The target is the cell division protein FtsK from Pseudonocardiaceae, possibly a single domain of it.

Target sequence: MDDVEGSTLLADIASIFGADEDKLWSETVVSRLAELRPSVYGPWAEQESKAMAAQLAATLKPYGVRTGQVWGTDSATGKGANRRGITRDDITGAITDGD

Starting minibinder sequence: SNPVKEMKDQKEDILKNLREHPGATDEEVKTSVLEIVDDLLEVDLPEAEKDKEIQKYVKKLIKMKEEGASLKDMLKVFEKFMDRMIEIAKELNQ

Structures and outcomes alike are computed predictions, with no laboratory measurement behind them.

The first variant combines His21→Ile and Asp44→Trp and is predicted to bind worse than the starting design, which remains the baseline. In the baseline, the binder's loop residue His21 rests against target Trp71, while Asp44 on its second helix forms salt bridges with target Arg66 and Arg84. Tryptophan cannot replace that charge pairing, but the variant has no reliable modelled placement, and either substitution could be responsible.

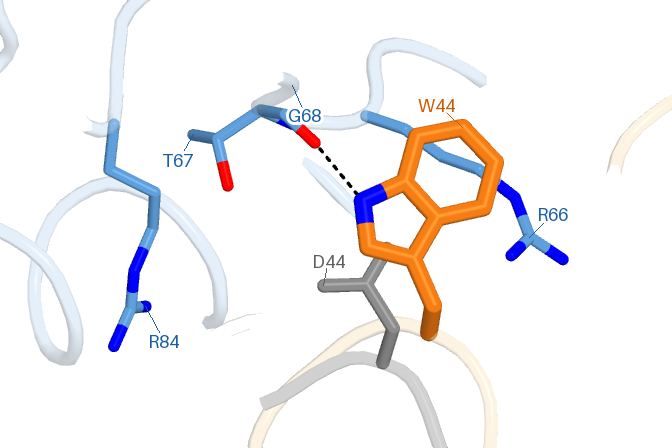
Asp44→Trp near target Arg66 and Arg84, with the old side chain in gray, the new one in orange and target residues in blue. Throughout, dashed lines are the polar contacts of just the one model drawn; the text follows the consensus of the predictions, so the two can differ.

With Ile14→Leu, His21→Gly and Val43→Glu, predicted binding is stronger, and all three enter the baseline. Leu14, on the first helix, keeps isoleucine's contact with target Gln69. Gly21 only grazes target Trp71, and Glu43 only grazes target Arg84, where the old side chains sat more closely. These lighter contacts do not explain the gain, and no single substitution can be credited.

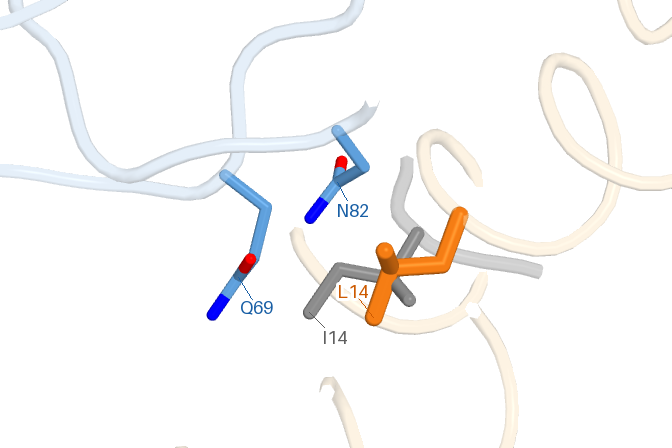
Ile14→Leu beside target Gln69 and Asn82.

Ile36→Arg with Asp39→Lys is predicted to bind far worse. On the binder's second helix, Ile36 lies against target Asn82, and Asp39 makes a hydrogen bond to target Gln69 and a salt bridge with target Arg84. No dependable complex emerges, but placing positive charges near that arginine is a plausible cause.

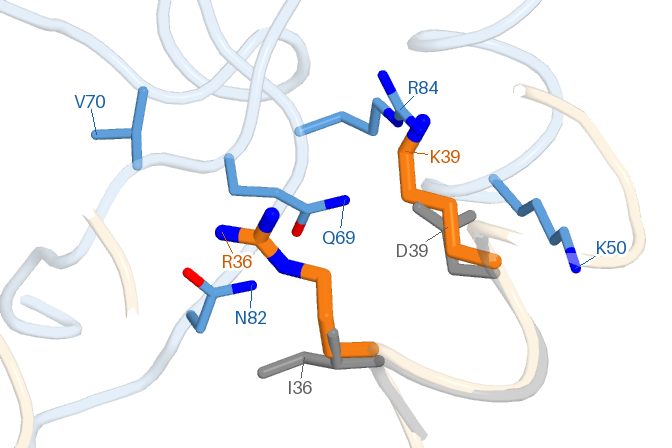
Ile36→Arg and Asp39→Lys, laid onto the baseline's pose, near target Gln69, Asn82 and Arg84.

Pairing Ile36→Leu with Glu43→Lys is predicted to be strongly deleterious, and leaves the binder's position uncertain. Leucine changes the shape of the side chain facing target Asn82, while lysine reverses a charge near target Arg84. Repulsion may contribute, although the two effects cannot be separated.

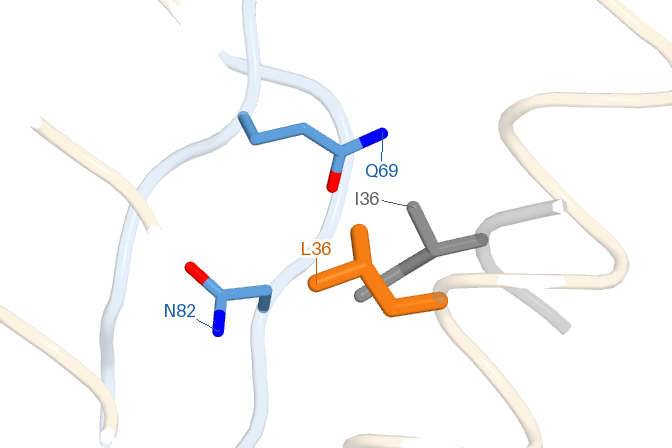
Ile36→Leu beside target Gln69 and Asn82.

Glu6→Arg, Glu28→Ile and Asp39→Val together make predicted binding much weaker. In the baseline, Glu6 touches target Arg66, while Glu28 and Asp39 form salt bridges with target Lys79 and Arg84, respectively. The model cannot place the variant with confidence, perhaps because so much of the charge complementing these basic residues disappears at once.

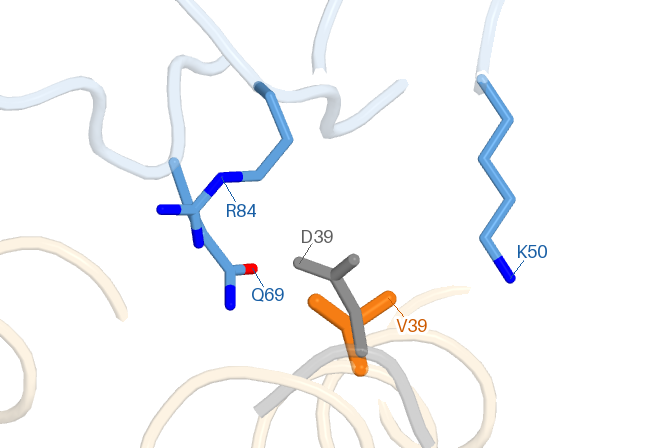
Asp39→Val near target Lys50, Gln69 and Arg84.

Pro22→Lys, in the binder's loop, is predicted to bind better and is carried forward. Proline's side-chain contact with target Trp71 goes, but the backbone hydrogen bond to that residue survives, and binder Asp13 gains a salt bridge with target Lys23. Since the lysine adds no contact of its own, releasing proline's constraint on the backbone may let the binder settle more favorably.

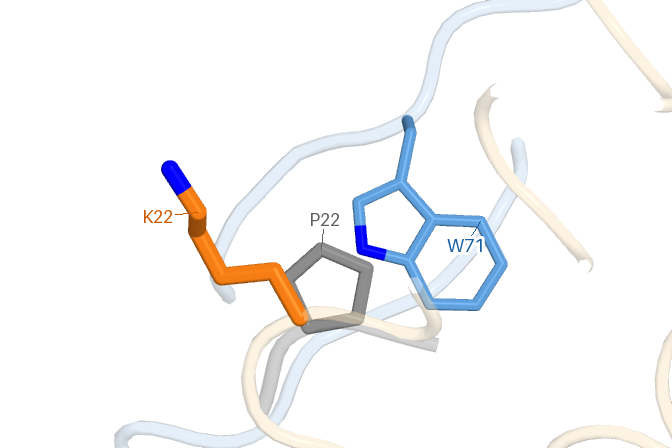
Pro22→Lys beside target Trp71.

The variant carrying Leu14→Phe, Asp39→Thr and Glu42→Leu is predicted to bind far worse, with no trustworthy arrangement of the two chains. It enlarges the side chain next to target Gln69 and removes the acids that pair with target Arg84 and Lys50. Crowding and lost salt bridges are both possible explanations.

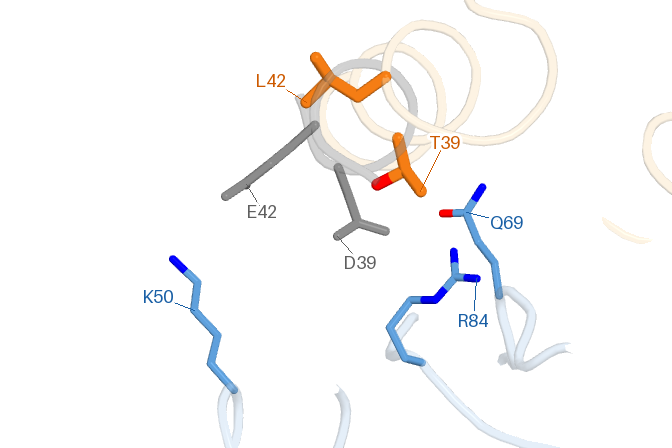
Asp39→Thr and Glu42→Leu near target Lys50, Gln69 and Arg84.

Asn17→Asp, on the first helix, is predicted to be deleterious. Aspartate keeps asparagine's contact with target Trp71 and adds a salt bridge with target Lys23. Binder Gln10 and Leu18 also gain contacts, with target Gln69 and Trp71 respectively, but binder Glu42 loses its salt bridge with target Lys50. That loss may outweigh the gains, so a new charge pair is best judged alongside changes across the whole interface.

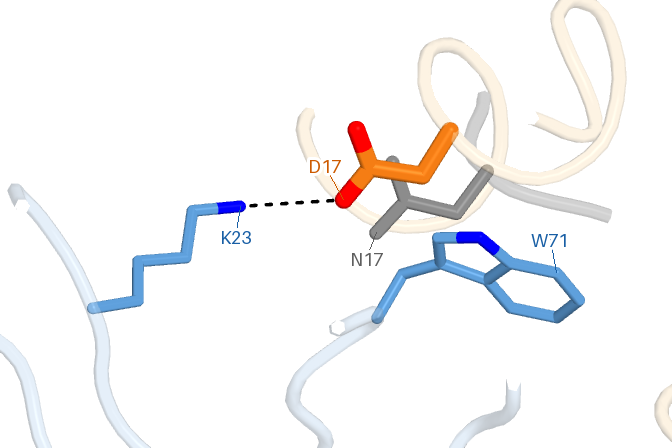
Asn17→Asp beside target Lys23 and Trp71.

When Asn17→Asp is joined by Leu14→Ile and Gly21→His, predicted binding is much weaker. Positions 14 and 21, which face target Gln69 and Trp71, return to their starting residues. The larger drop suggests that at least one of Leu14 and Gly21 is useful, though the predicted complex is too uncertain to show how.

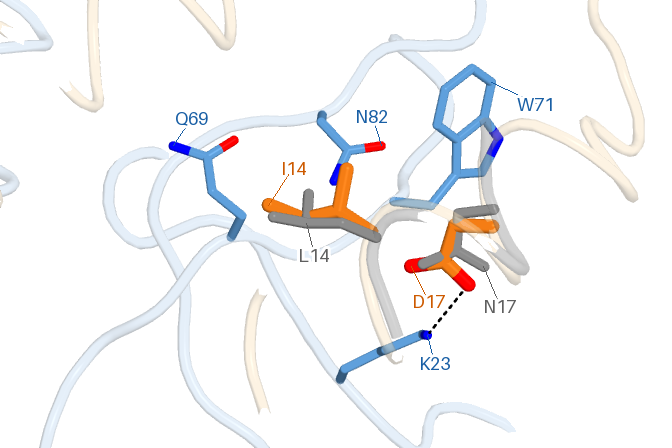
Asn17→Asp and Leu14→Ile near target Lys23, Gln69, Trp71 and Asn82.

Ile36→Thr alone is predicted to bind worse. The smaller, polar side chain replaces nonpolar contact with target Asn82 by a hydrogen bond, while the salt bridge between binder Asp13 and target Lys23 disappears. In this setting, the new bond apparently does not make up for what is lost.

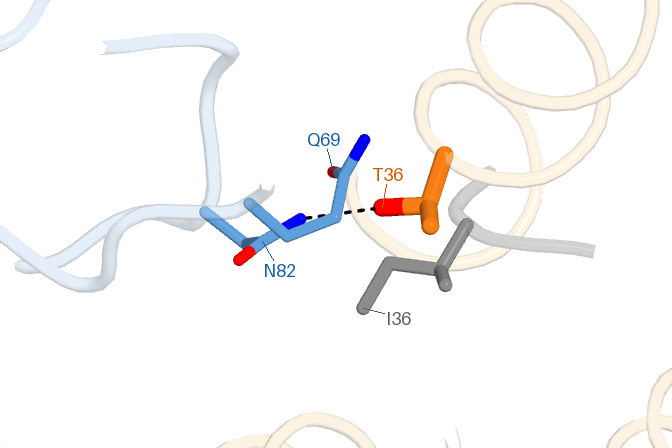
Ile36→Thr beside target Gln69 and Asn82.

Glu6→Gln with Gly21→Tyr is predicted to be strongly deleterious. Gln6 exchanges a salt bridge with target Arg66 for hydrogen bonds to that residue and the backbone of target Thr67, and binder Gln10 gains one to the backbone of target Gln69. Tyr21 lies against target Trp71, but binder Lys22 loses its backbone hydrogen bond to that tryptophan, and binder Ala24 loses contact with it. The bulky ring may displace the loop, although its effect is not isolated.

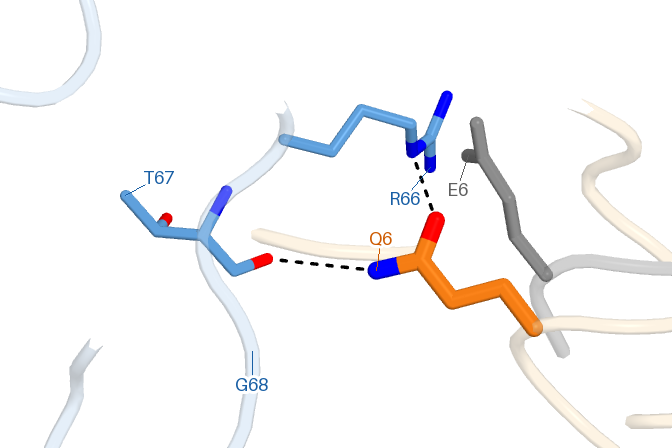
Glu6→Gln near target Arg66, Thr67 and Gly68.

Predicted binding is also much weaker with Lys22→Ser, Ala24→Leu and Glu28→Lys, for which no convincing complex is found. The first two alter the binder's loop where it meets target Trp71. The third turns the salt-bridge partner of target Lys79 into a like charge, so repulsion is one possible cause, and crowding by Leu24 another.

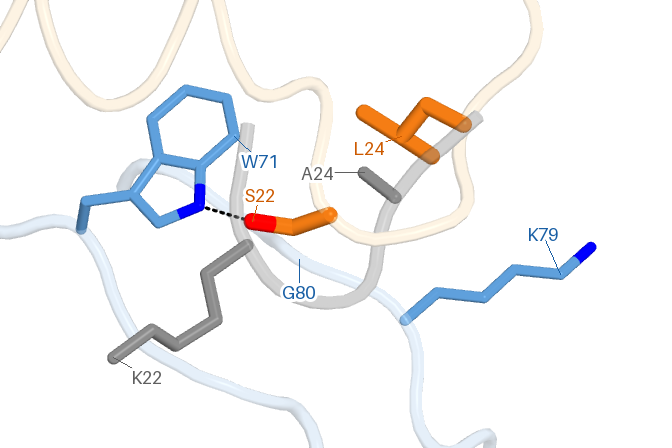
Ala24→Leu and Lys22→Ser near target Trp71, Lys79 and Gly80.

Ser32→Asn with Ile36→Thr is predicted to bind better, and the pair joins the baseline. Ser32, on the second helix, has no lasting target contact, whereas the longer Asn32 reaches target Ala81 and Asn82 and hydrogen bonds to the latter's backbone. Thr36 again bonds to Asn82. Binder Leu40 and Glu43 settle against target Gln69 and Arg84, respectively, while binder Ala24 leaves target Trp71. Because Thr36 alone is unfavorable on the same baseline, Asn32 makes the difference, probably by anchoring the helix to the target's strand. Whether it needs Thr36 is untested.

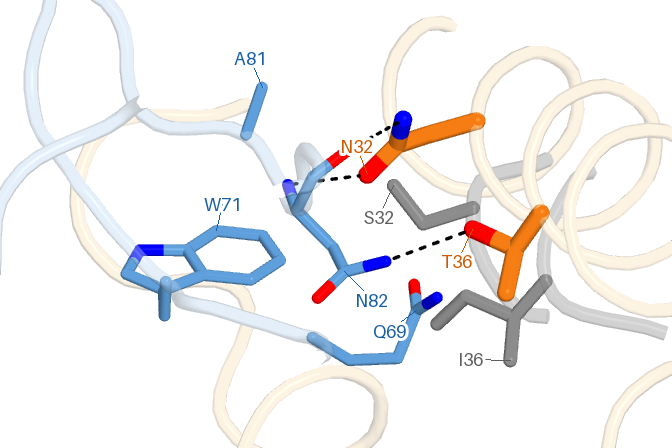
Ser32→Asn and Ile36→Thr near target Gln69, Trp71, Ala81 and Asn82.

Glu6→Met is predicted to be neutral, and the baseline keeps glutamate. Methionine still lies against target Arg66 but cannot form the salt bridge, suggesting that this charge pair is dispensable here.

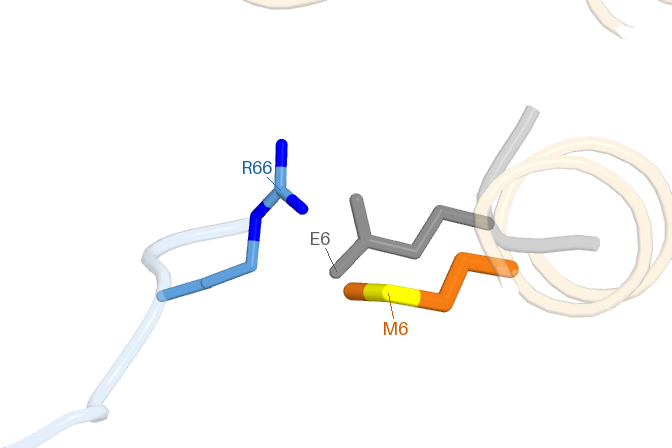
Glu6→Met beside target Arg66.

Lys8→Glu, Asp13→Gln and Asn17→Asp together leave predicted binding about the same and are not retained. Binder positions 8 and 13 make no persistent target contact before or after. Asp17 stays against target Trp71, this time without a salt bridge to target Lys23. Its earlier penalty may depend on the surrounding sequence or be offset by the accompanying substitutions.

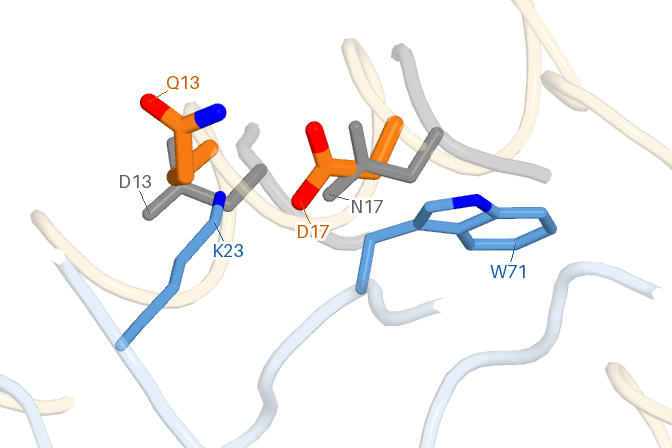
Asn17→Asp and Asp13→Gln near target Lys23 and Trp71.

Glu28→Asp is predicted to be neutral, so the baseline stands. The shorter acid preserves both the close contact and the salt bridge with target Lys79, whose flexible side chain can presumably accommodate either length.

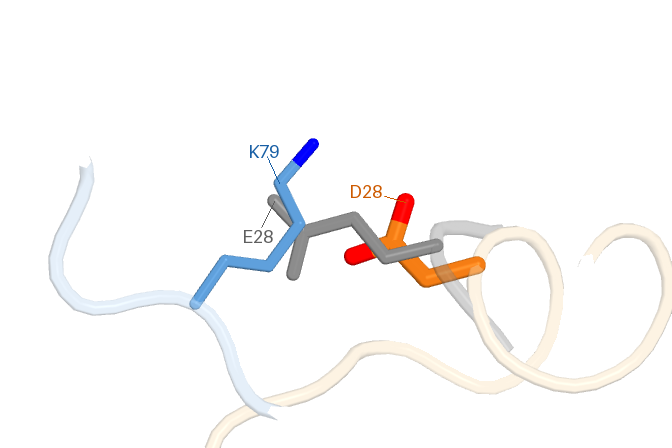
Glu28→Asp beside target Lys79.

The best design overall carries Ile14→Leu, His21→Gly, Pro22→Lys, Ser32→Asn, Ile36→Thr and Val43→Glu. It has a confidently modelled interface and is predicted to bind far better than the starting design.

Final sequence: SNPVKEMKDQKEDLLKNLREGKGATDEEVKTNVLETVDDLLEEDLPEAEKDKEIQKYVKKLIKMKEEGASLKDMLKVFEKFMDRMIEIAKELNQ

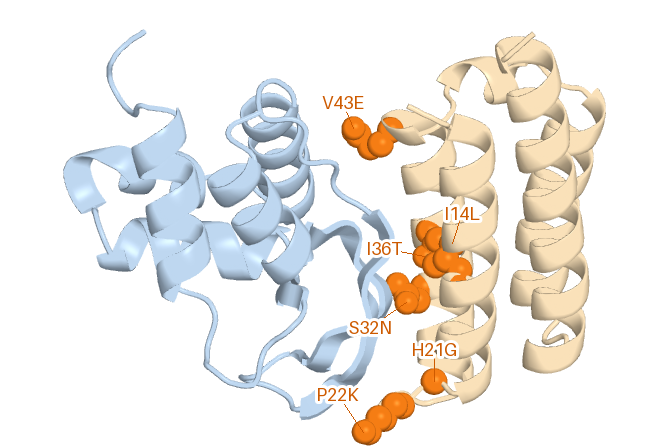
The final complex, with the target in pale blue, the binder in pale orange and side chains that differ from the start as orange spheres.

The predictions favor a binder that meets the target's basic residues with acids and its exposed strands with hydrogen bonds. Binder Asp39 and Asp44 pair with target Arg84, Glu42 with target Lys50, and either glutamate or aspartate at position 28 with target Lys79. Every variant removing one of these charges is predicted to bind worse, although each also carries other substitutions. The charge at binder position 6 appears less important, since methionine serves equally well.

Along the strands, the favored arrangement has binder Asn32 and Thr36 bonding to target Asn82, Leu14 and Leu40 against target Gln69, and Asn17 against target Trp71. The binder's loop contributes backbone hydrogen bonds from Lys22 to target Trp71 and from Gly23 to target Gly80, and it fares best with glycine at position 21 and lysine in place of proline at 22. The predictions argue against Thr36 without Asn32 and, less directly, against bulky side chains at binder positions 21 and 24 and positive charges facing target Lys79 or Arg84.